User: The target is an ISL3 family transposase from Streptomyces. Where does this 70-residue minibinder sit on it?

Target: MLLPHLSGVVVELVERSVGGITMHARVRAADALCPHCRSASGRVHGRYLRRLSDAAISGTRVVIELLIRRFRCLNAACAAVTFAEQVTGLTSPHARYTPLMRGTLTSIALALAGRAGGRLAVALGVPVAKDTLLRLLRAFPEEPAGQVRVLGVDDFALRKGDSYATILVDLERRRPIDVLPGRDAEPLAAWLRDHPEVEVICRDRAGVYVEGARTGAPQAVQVADAWHLWKTSARRSRRRSAPITPACGPCSRKCRHPNPPTRPLMTQAR

Starting binder: NNGEDFFNFFEQLYRYFPAFADEDRARIFREFIDMMRARGFDPYADFDDPEMQEAMLDFMRKMIRRLNAR

Here is the predicted structure of the unmutated complex.
Amino acid sequence: MLLPHLSGVVVELVERSVGGITMHARVRAADALCPHCRSASGRVHGRYLRRLSDAAISGTRVVIELLIRRFRCLNAACAAVTFAEQVTGLTSPHARYTPLMRGTLTSIALALAGRAGGRLAVALGVPVAKDTLLRLLRAFPEEPAGQVRVLGVDDFALRKGDSYATILVDLERRRPIDVLPGRDAEPLAAWLRDHPEVEVICRDRAGVYVEGARTGAPQAVQVADAWHLWKTSARRSRRRSAPITPACGPCSRKCRHPNPPTRPLMTQAR
Amino acid sequence: NNGEDFFNFFEQLYRYFPAFADEDRARIFREFIDMMRARGFDPYADFDDPEMQEAMLDFMRKMIRRLNAR
Repeated sequence: MLLPHLSGVVVELVERSVGGITMHARVRAADALCPHCRSASGRVHGRYLRRLSDAAISGTRVVIELLIRRFRCLNAACAAVTFAEQVTGLTSPHARYTPLMRGTLTSIALALAGRAGGRLAVALGVPVAKDTLLRLLRAFPEEPAGQVRVLGVDDFALRKGDSYATILVDLERRRPIDVLPGRDAEPLAAWLRDHPEVEVICRDRAGVYVEGARTGAPQAVQVADAWHLWKTSARRSRRRSAPITPACGPCSRKCRHPNPPTRPLMTQAR
Repeated sequence: NNGEDFFNFFEQLYRYFPAFADEDRARIFREFIDMMRARGFDPYADFDDPEMQEAMLDFMRKMIRRLNAR
């Protein structure tokens, strides 16, 4: 089958128009399971059409018009009276994109900026607004960044002196991994509870980060001066200047750095 | 003073995303401007607007996701 994501439906008519391709389909299964009690029903209560945007075919926009049956739940003990059938791998409640299409749009949004991603989607025959791509990025579940063992925590001024965010950095990989709104203990603590693999937390001396880290990761070692460690973490130092950096004292002492690496580092040596 | 805050935001952004080369900075700057305008903000006049601050966080999340998708 050329379109394996449609294996749960019967395509009854394929229609081409100036707007693209419309596939008129119905669900193959004769009955459905109640999502509340899992009892099977074949007793149709009603029907309605559902439109799903699917991945383009040869650059041409595709819409699936799917005839959905609404069944009466036959379990007298069930609180649900009726339910709509769903097709595994094709439908989910309230979704307007097939999983295939949603995966494609999410990949475009992750790889390209919203406007550029929108232009690519149009060229691929999938016209979407750039705000739709941004909404998919916000809704995309964040892949775990792998195991983050050494976490950097720092302020990020959205507007200096007024509004801030908290930026989270993987200090071993030397890249940002998340941003939290504000400069508060609880969002940091919540993030750390979801990342129990963190062994070291490098942060500035702000009391809210001390409290957030203590609450969210009591097992982790806290190190002050996360910014200095982040700036110098590039390497196999011949000499570390850091053994005399005060953990609780003022940060007015200059760190004495070893000589810079001898090879030019075009992307990460700064 | 919105110009100064704008500059400070980008200086911090480039500090945390050092994988971007200097040529990419102009592209990222333009991308930010385009994203804010698409949401109905003038990035210079509205930099102090709390609703734009939410869009700024969304831009930072996009940059993080782009970096980590590679």

Advisor: It lies mainly across strands bearing the target's hydrophobic Phe156, Leu158 and Val179 and charged Asp154 and Arg159. Binder helices 1 and 3 supply most of the contacts. All structures and binding changes here are a model's predictions, not measurements.

User: Each step is compared with the incumbent, the best design so far. What does F7E do?

Advisor: Predicted affinity is about the same. The pose shifts, but neither phenylalanine nor glutamate at this helix 1 position keeps a contact with the target.

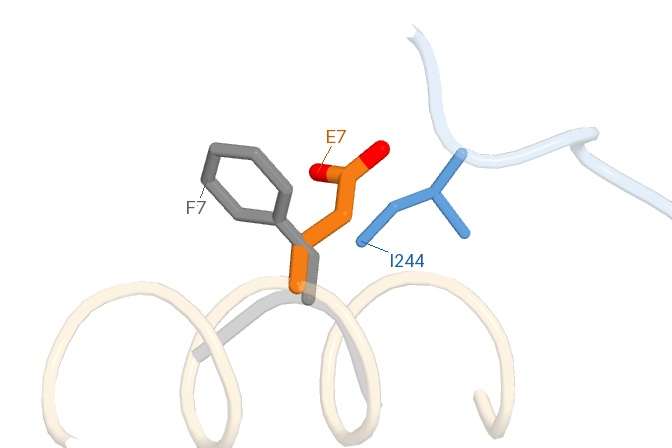
F7E near target Ile244, with the old side chain gray, the new one orange and target residues blue. Each close-up shows one of several predicted models, with close polar atoms joined by dashes; the discussion ignores those that don't recur across predictions.

User: What about Y16N, also in helix 1?

Advisor: It brings a large predicted loss. Binder Tyr16 hydrogen-bonds to target Asp154 and rests against Phe156, Ile167, Val169 and Trp227. Asparagine is probably too small and polar to replace that ring, though the variant cannot be placed reliably.

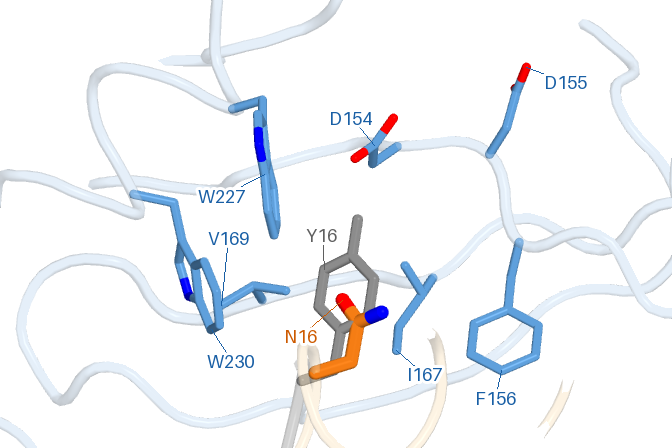
Y16N laid onto the earlier pose, among target Asp154, Phe156, Ile167, Val169 and Trp227.

User: And E31I, in helix 2?

Advisor: This is predicted to impair binding severely. Binder Glu31 has no persistent target partner, and the variant's pose is uncertain, so the contacts don't explain the loss.

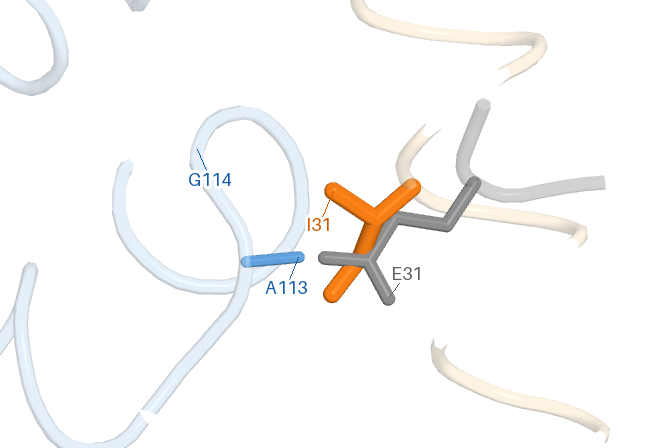
E31I laid onto the earlier pose, near target Ala113 and Gly114.

User: How does R65F fare in helix 3?

Advisor: The predicted effect is neutral. Binder Arg65 grazes target Leu110, Leu137 and Phe140, but phenylalanine finds no lasting hold on them. The shifted pose also puts binder Arg15 near the similarly charged target Lys231.

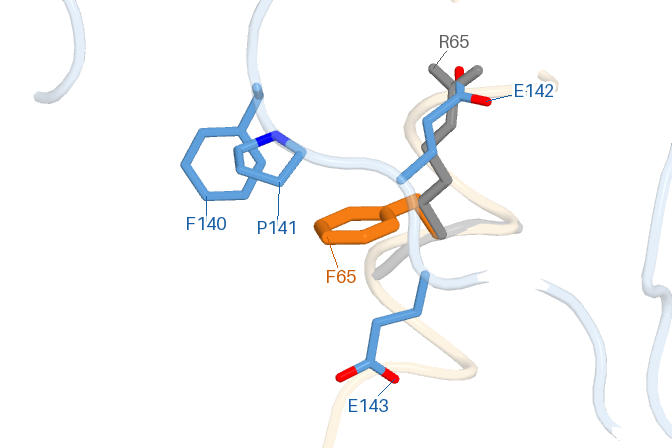
R65F with target Phe140, Pro141, Glu142 and Glu143.

User: What happens with Y16R?

Advisor: Predicted affinity is far lower, and no dependable pose emerges. Arginine could in principle pair with target Asp154, but a flexible, charged side chain probably suits the neighbouring hydrophobic surface less well than tyrosine's ring.

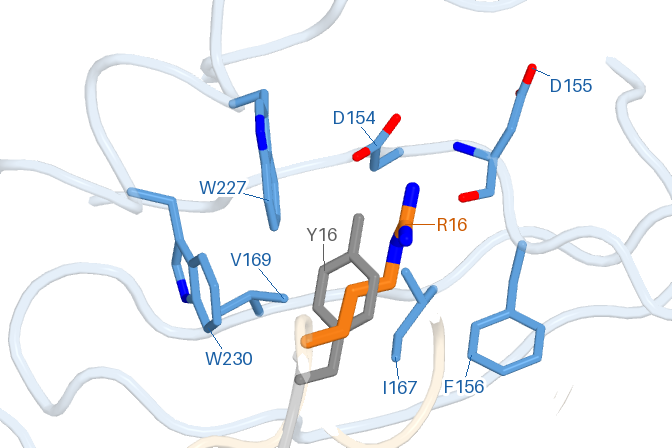
Y16R laid onto the earlier pose, among target Asp154, Phe156, Ile167, Val169 and Trp227.

User: And Y16F?

Advisor: The variant is less likely to bind, by the model. Phenylalanine still lies against target Phe156, Ile167, Val169 and Trp227 in a shifted pose, but the hydrogen bond to Asp154 is gone. Since the substitution removes only a hydroxyl, that bond appears to contribute alongside the ring.

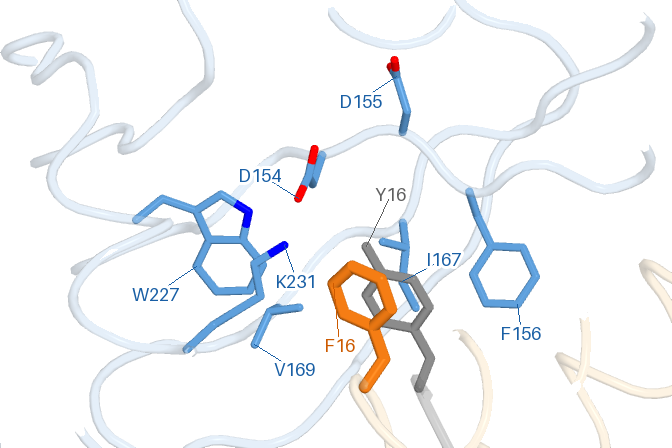
Y16F with target Asp154, Phe156, Ile167, Val169 and Trp227.

User: What does R15E do, next door in helix 1?

Advisor: Predicted binding is essentially unchanged, so the starting design remains the incumbent. Binder Arg15 has no regular partner, whereas glutamate forms a salt bridge with target Lys231 as the pose adjusts. The attraction may be offset by the cost of taking both charges partly out of water.

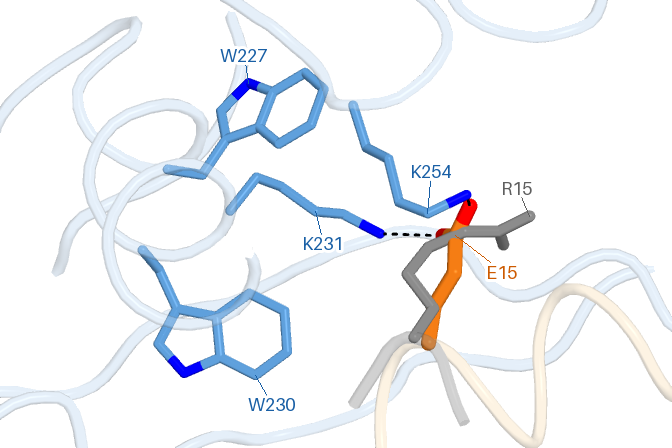
R15E with target Trp227, Trp230, Lys231 and Lys254.

User: How about L13F, in the same helix?

Advisor: It gives a predicted gain and becomes the incumbent. Binder Leu13 sits against target Phe156, which the bulkier phenylalanine only brushes. In the altered pose, binder Asp48 gains a salt bridge with target Arg159, while binder Ile64 loses its packing against target Val179. The benefit may come from this repositioning, since the direct contact is lighter.

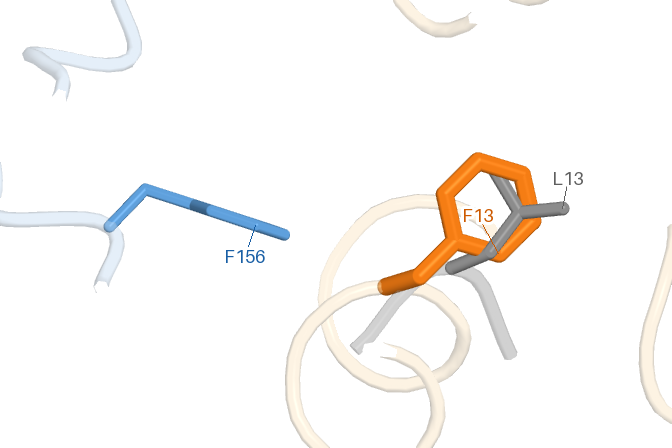
L13F beside target Phe156.

User: With L13F in place, what does F7D do?

Advisor: It is predicted to improve binding and is carried forward. Binder Phe7 has no stable contact, and aspartate just reaches target Asn259. As the pose moves, binder Glu31 and Lys62 settle against target Ala113 and Leu137 respectively, although binder Arg39 nears the like charge of target Arg138. The added packing may help. Negative charge alone is a doubtful explanation, because F7E is neutral in the starting design.

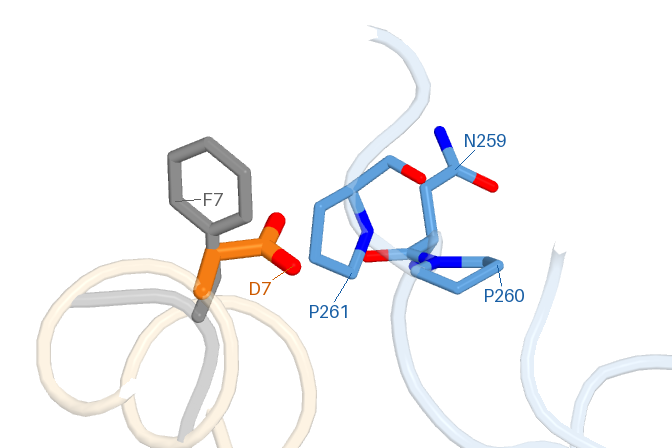
F7D with target Asn259, Pro260 and Pro261.

User: What about F29E, in helix 2?

Advisor: Predicted affinity is higher, and F29E joins L13F and F7D in the incumbent. Neither side chain engages the target consistently. The pose change separates binder Arg15 from target Lys231, possibly easing repulsion, but binder Phe9 and Tyr16 lose their packing against target Leu158 and Trp227 respectively. The contacts give no clear reason for the gain.

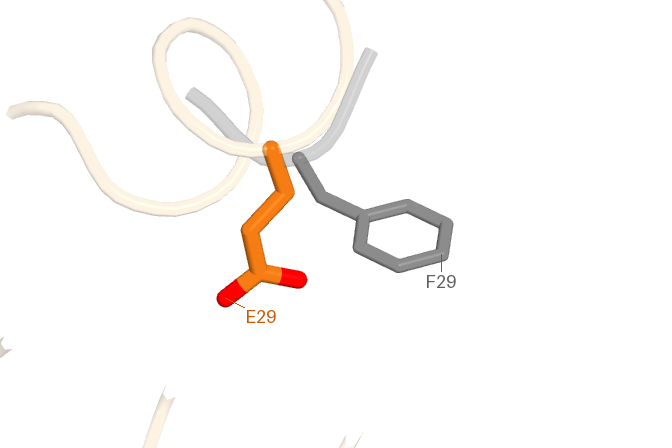
F29E, with no target residue close enough to draw.

User: How does Y16R fare on this incumbent?

Advisor: The predicted effect is negative, so tyrosine stays. Arginine forms a salt bridge with target Asp154, hydrogen-bonds to the Asp155 backbone and lies against Phe156, Ile167 and Trp227, but lacks tyrosine's contact with Val169. In the shifted pose, binder Phe17 and Met60 reach target Ile167, while binder Asn68 loses its hydrogen bond to target Arg175. Even with its charge paired, arginine seems a poorer fit than the aromatic ring.

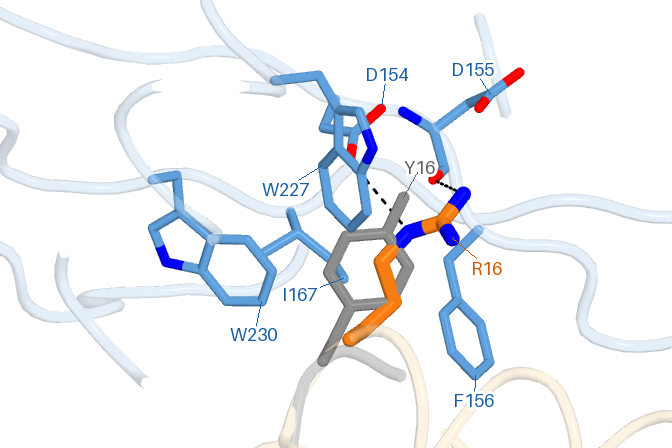
Y16R with target Asp154, Asp155, Phe156, Ile167 and Trp227.

User: And A38R, in helix 2?

Advisor: There is no appreciable predicted change. The binder shifts, but the long arginine, like the alanine it replaces, finds no lasting partner on the target.

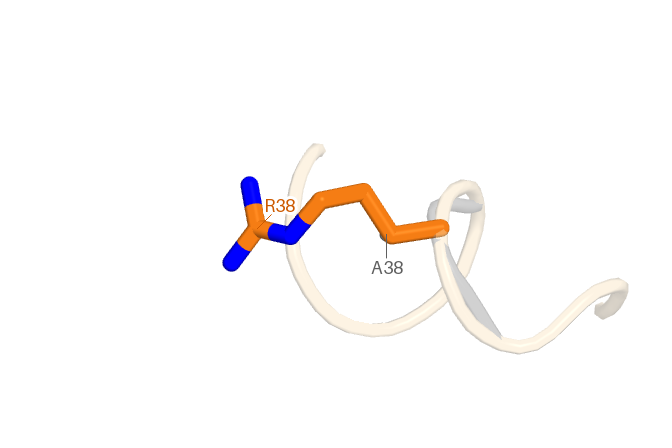
A38R, with no target residue near enough to show.

User: What does the neighbouring R39K do?

Advisor: The variant is about as likely to bind, by the model. The pose moves, but the substitution keeps the positive charge, and neither side chain holds on to the target.

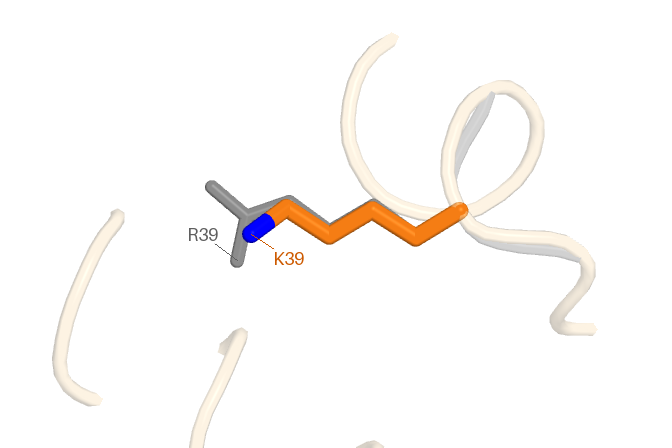
R39K, with no target residue within drawing range.

User: How about N8D, in helix 1?

Advisor: Predicted affinity stays roughly level. Despite a shift in pose, asparagine and aspartate both merely skim target Lys160, and the new negative charge forms no salt bridge with it.

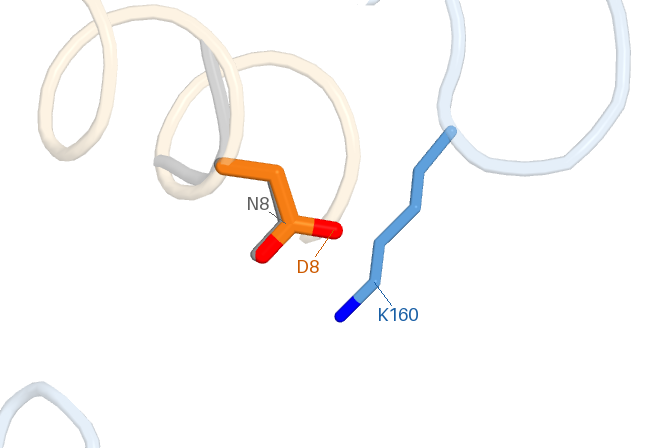
N8D beside target Lys160.

User: And D48M, in the loop before helix 3?

Advisor: This step is predicted to leave binding much as it is. The pose shifts, and methionine leans on target Arg159 as aspartate does, suggesting that this contact does not require a negative charge.

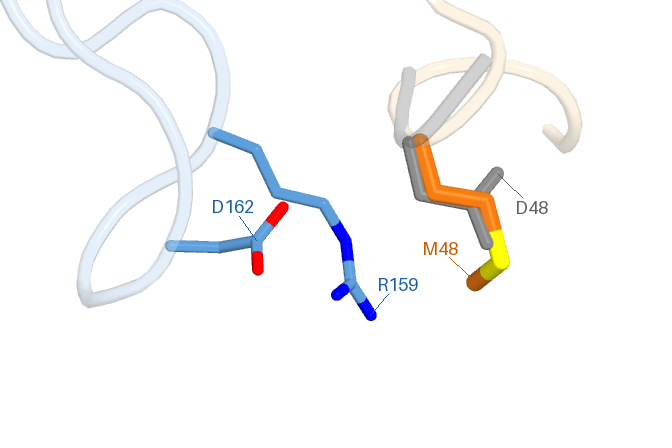
D48M with target Arg159 and Asp162.

User: What does E51T do in helix 3?

Advisor: It brings neither a predicted gain nor a loss, and the incumbent stands. The pose changes, with glutamate and threonine both lacking sustained target contact.

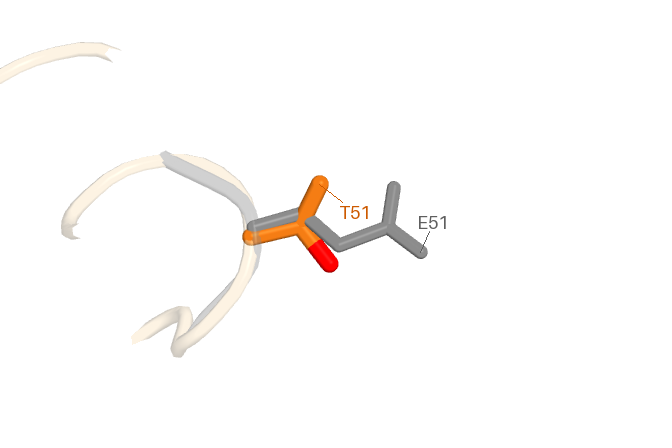
E51T, with no target residue close enough to appear.

User: Which design is best overall?

Advisor: The one carrying F7D, L13F and F29E, whose predicted affinity is far higher than that of the start.

Its sequence: NNGEDFDNFFEQFYRYFPAFADEDRARIEREFIDMMRARGFDPYADFDDPEMQEAMLDFMRKMIRRLNAR

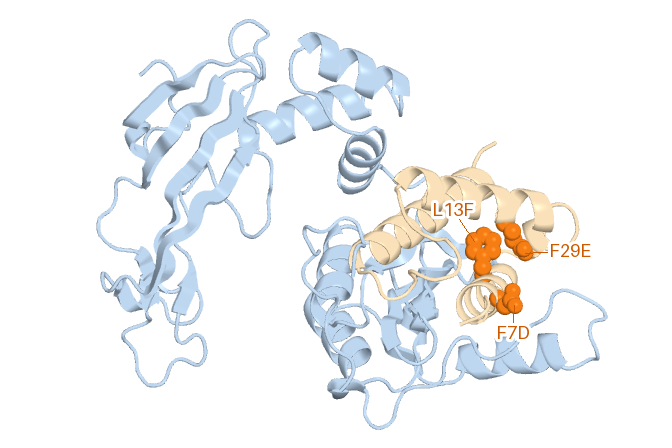
The whole final complex, with the target pale blue, the binder pale orange and the F7D, L13F and F29E side chains as orange spheres.

User: So what does this target want from a binder?

Advisor: The predictions favor hydrophobic cover over its strands, with polar partners around it. The clearest preference is for tyrosine at binder position 16, its ring against target Phe156, Ile167 and Val169 and its hydroxyl bonded to Asp154.

Other interface positions are supported by the modelled structure alone. Binder Phe9, Met56, Leu57 and Met60 cover the patch formed by target Phe156, Leu158 and Val179, while binder Phe17, Ile64 and Leu67 gather around target Pro176, all suggesting a need for sizeable nonpolar side chains. Binder Asp5 and Arg61 supply opposite charges for target Arg159 and Asp178. Binder Gln12, Gln53 and Asn68 hydrogen-bond to the target's Ala157 backbone, Ser163 and Arg175 respectively.

The predictions also favor Phe13, Asp7 and Glu29 in the binder, added in that order. They touch the target lightly at most and may act through the pose. Avoid replacing binder Tyr16 with asparagine, arginine or even phenylalanine, or binder Glu31 with isoleucine, and don't assume that an extra salt bridge will raise predicted affinity.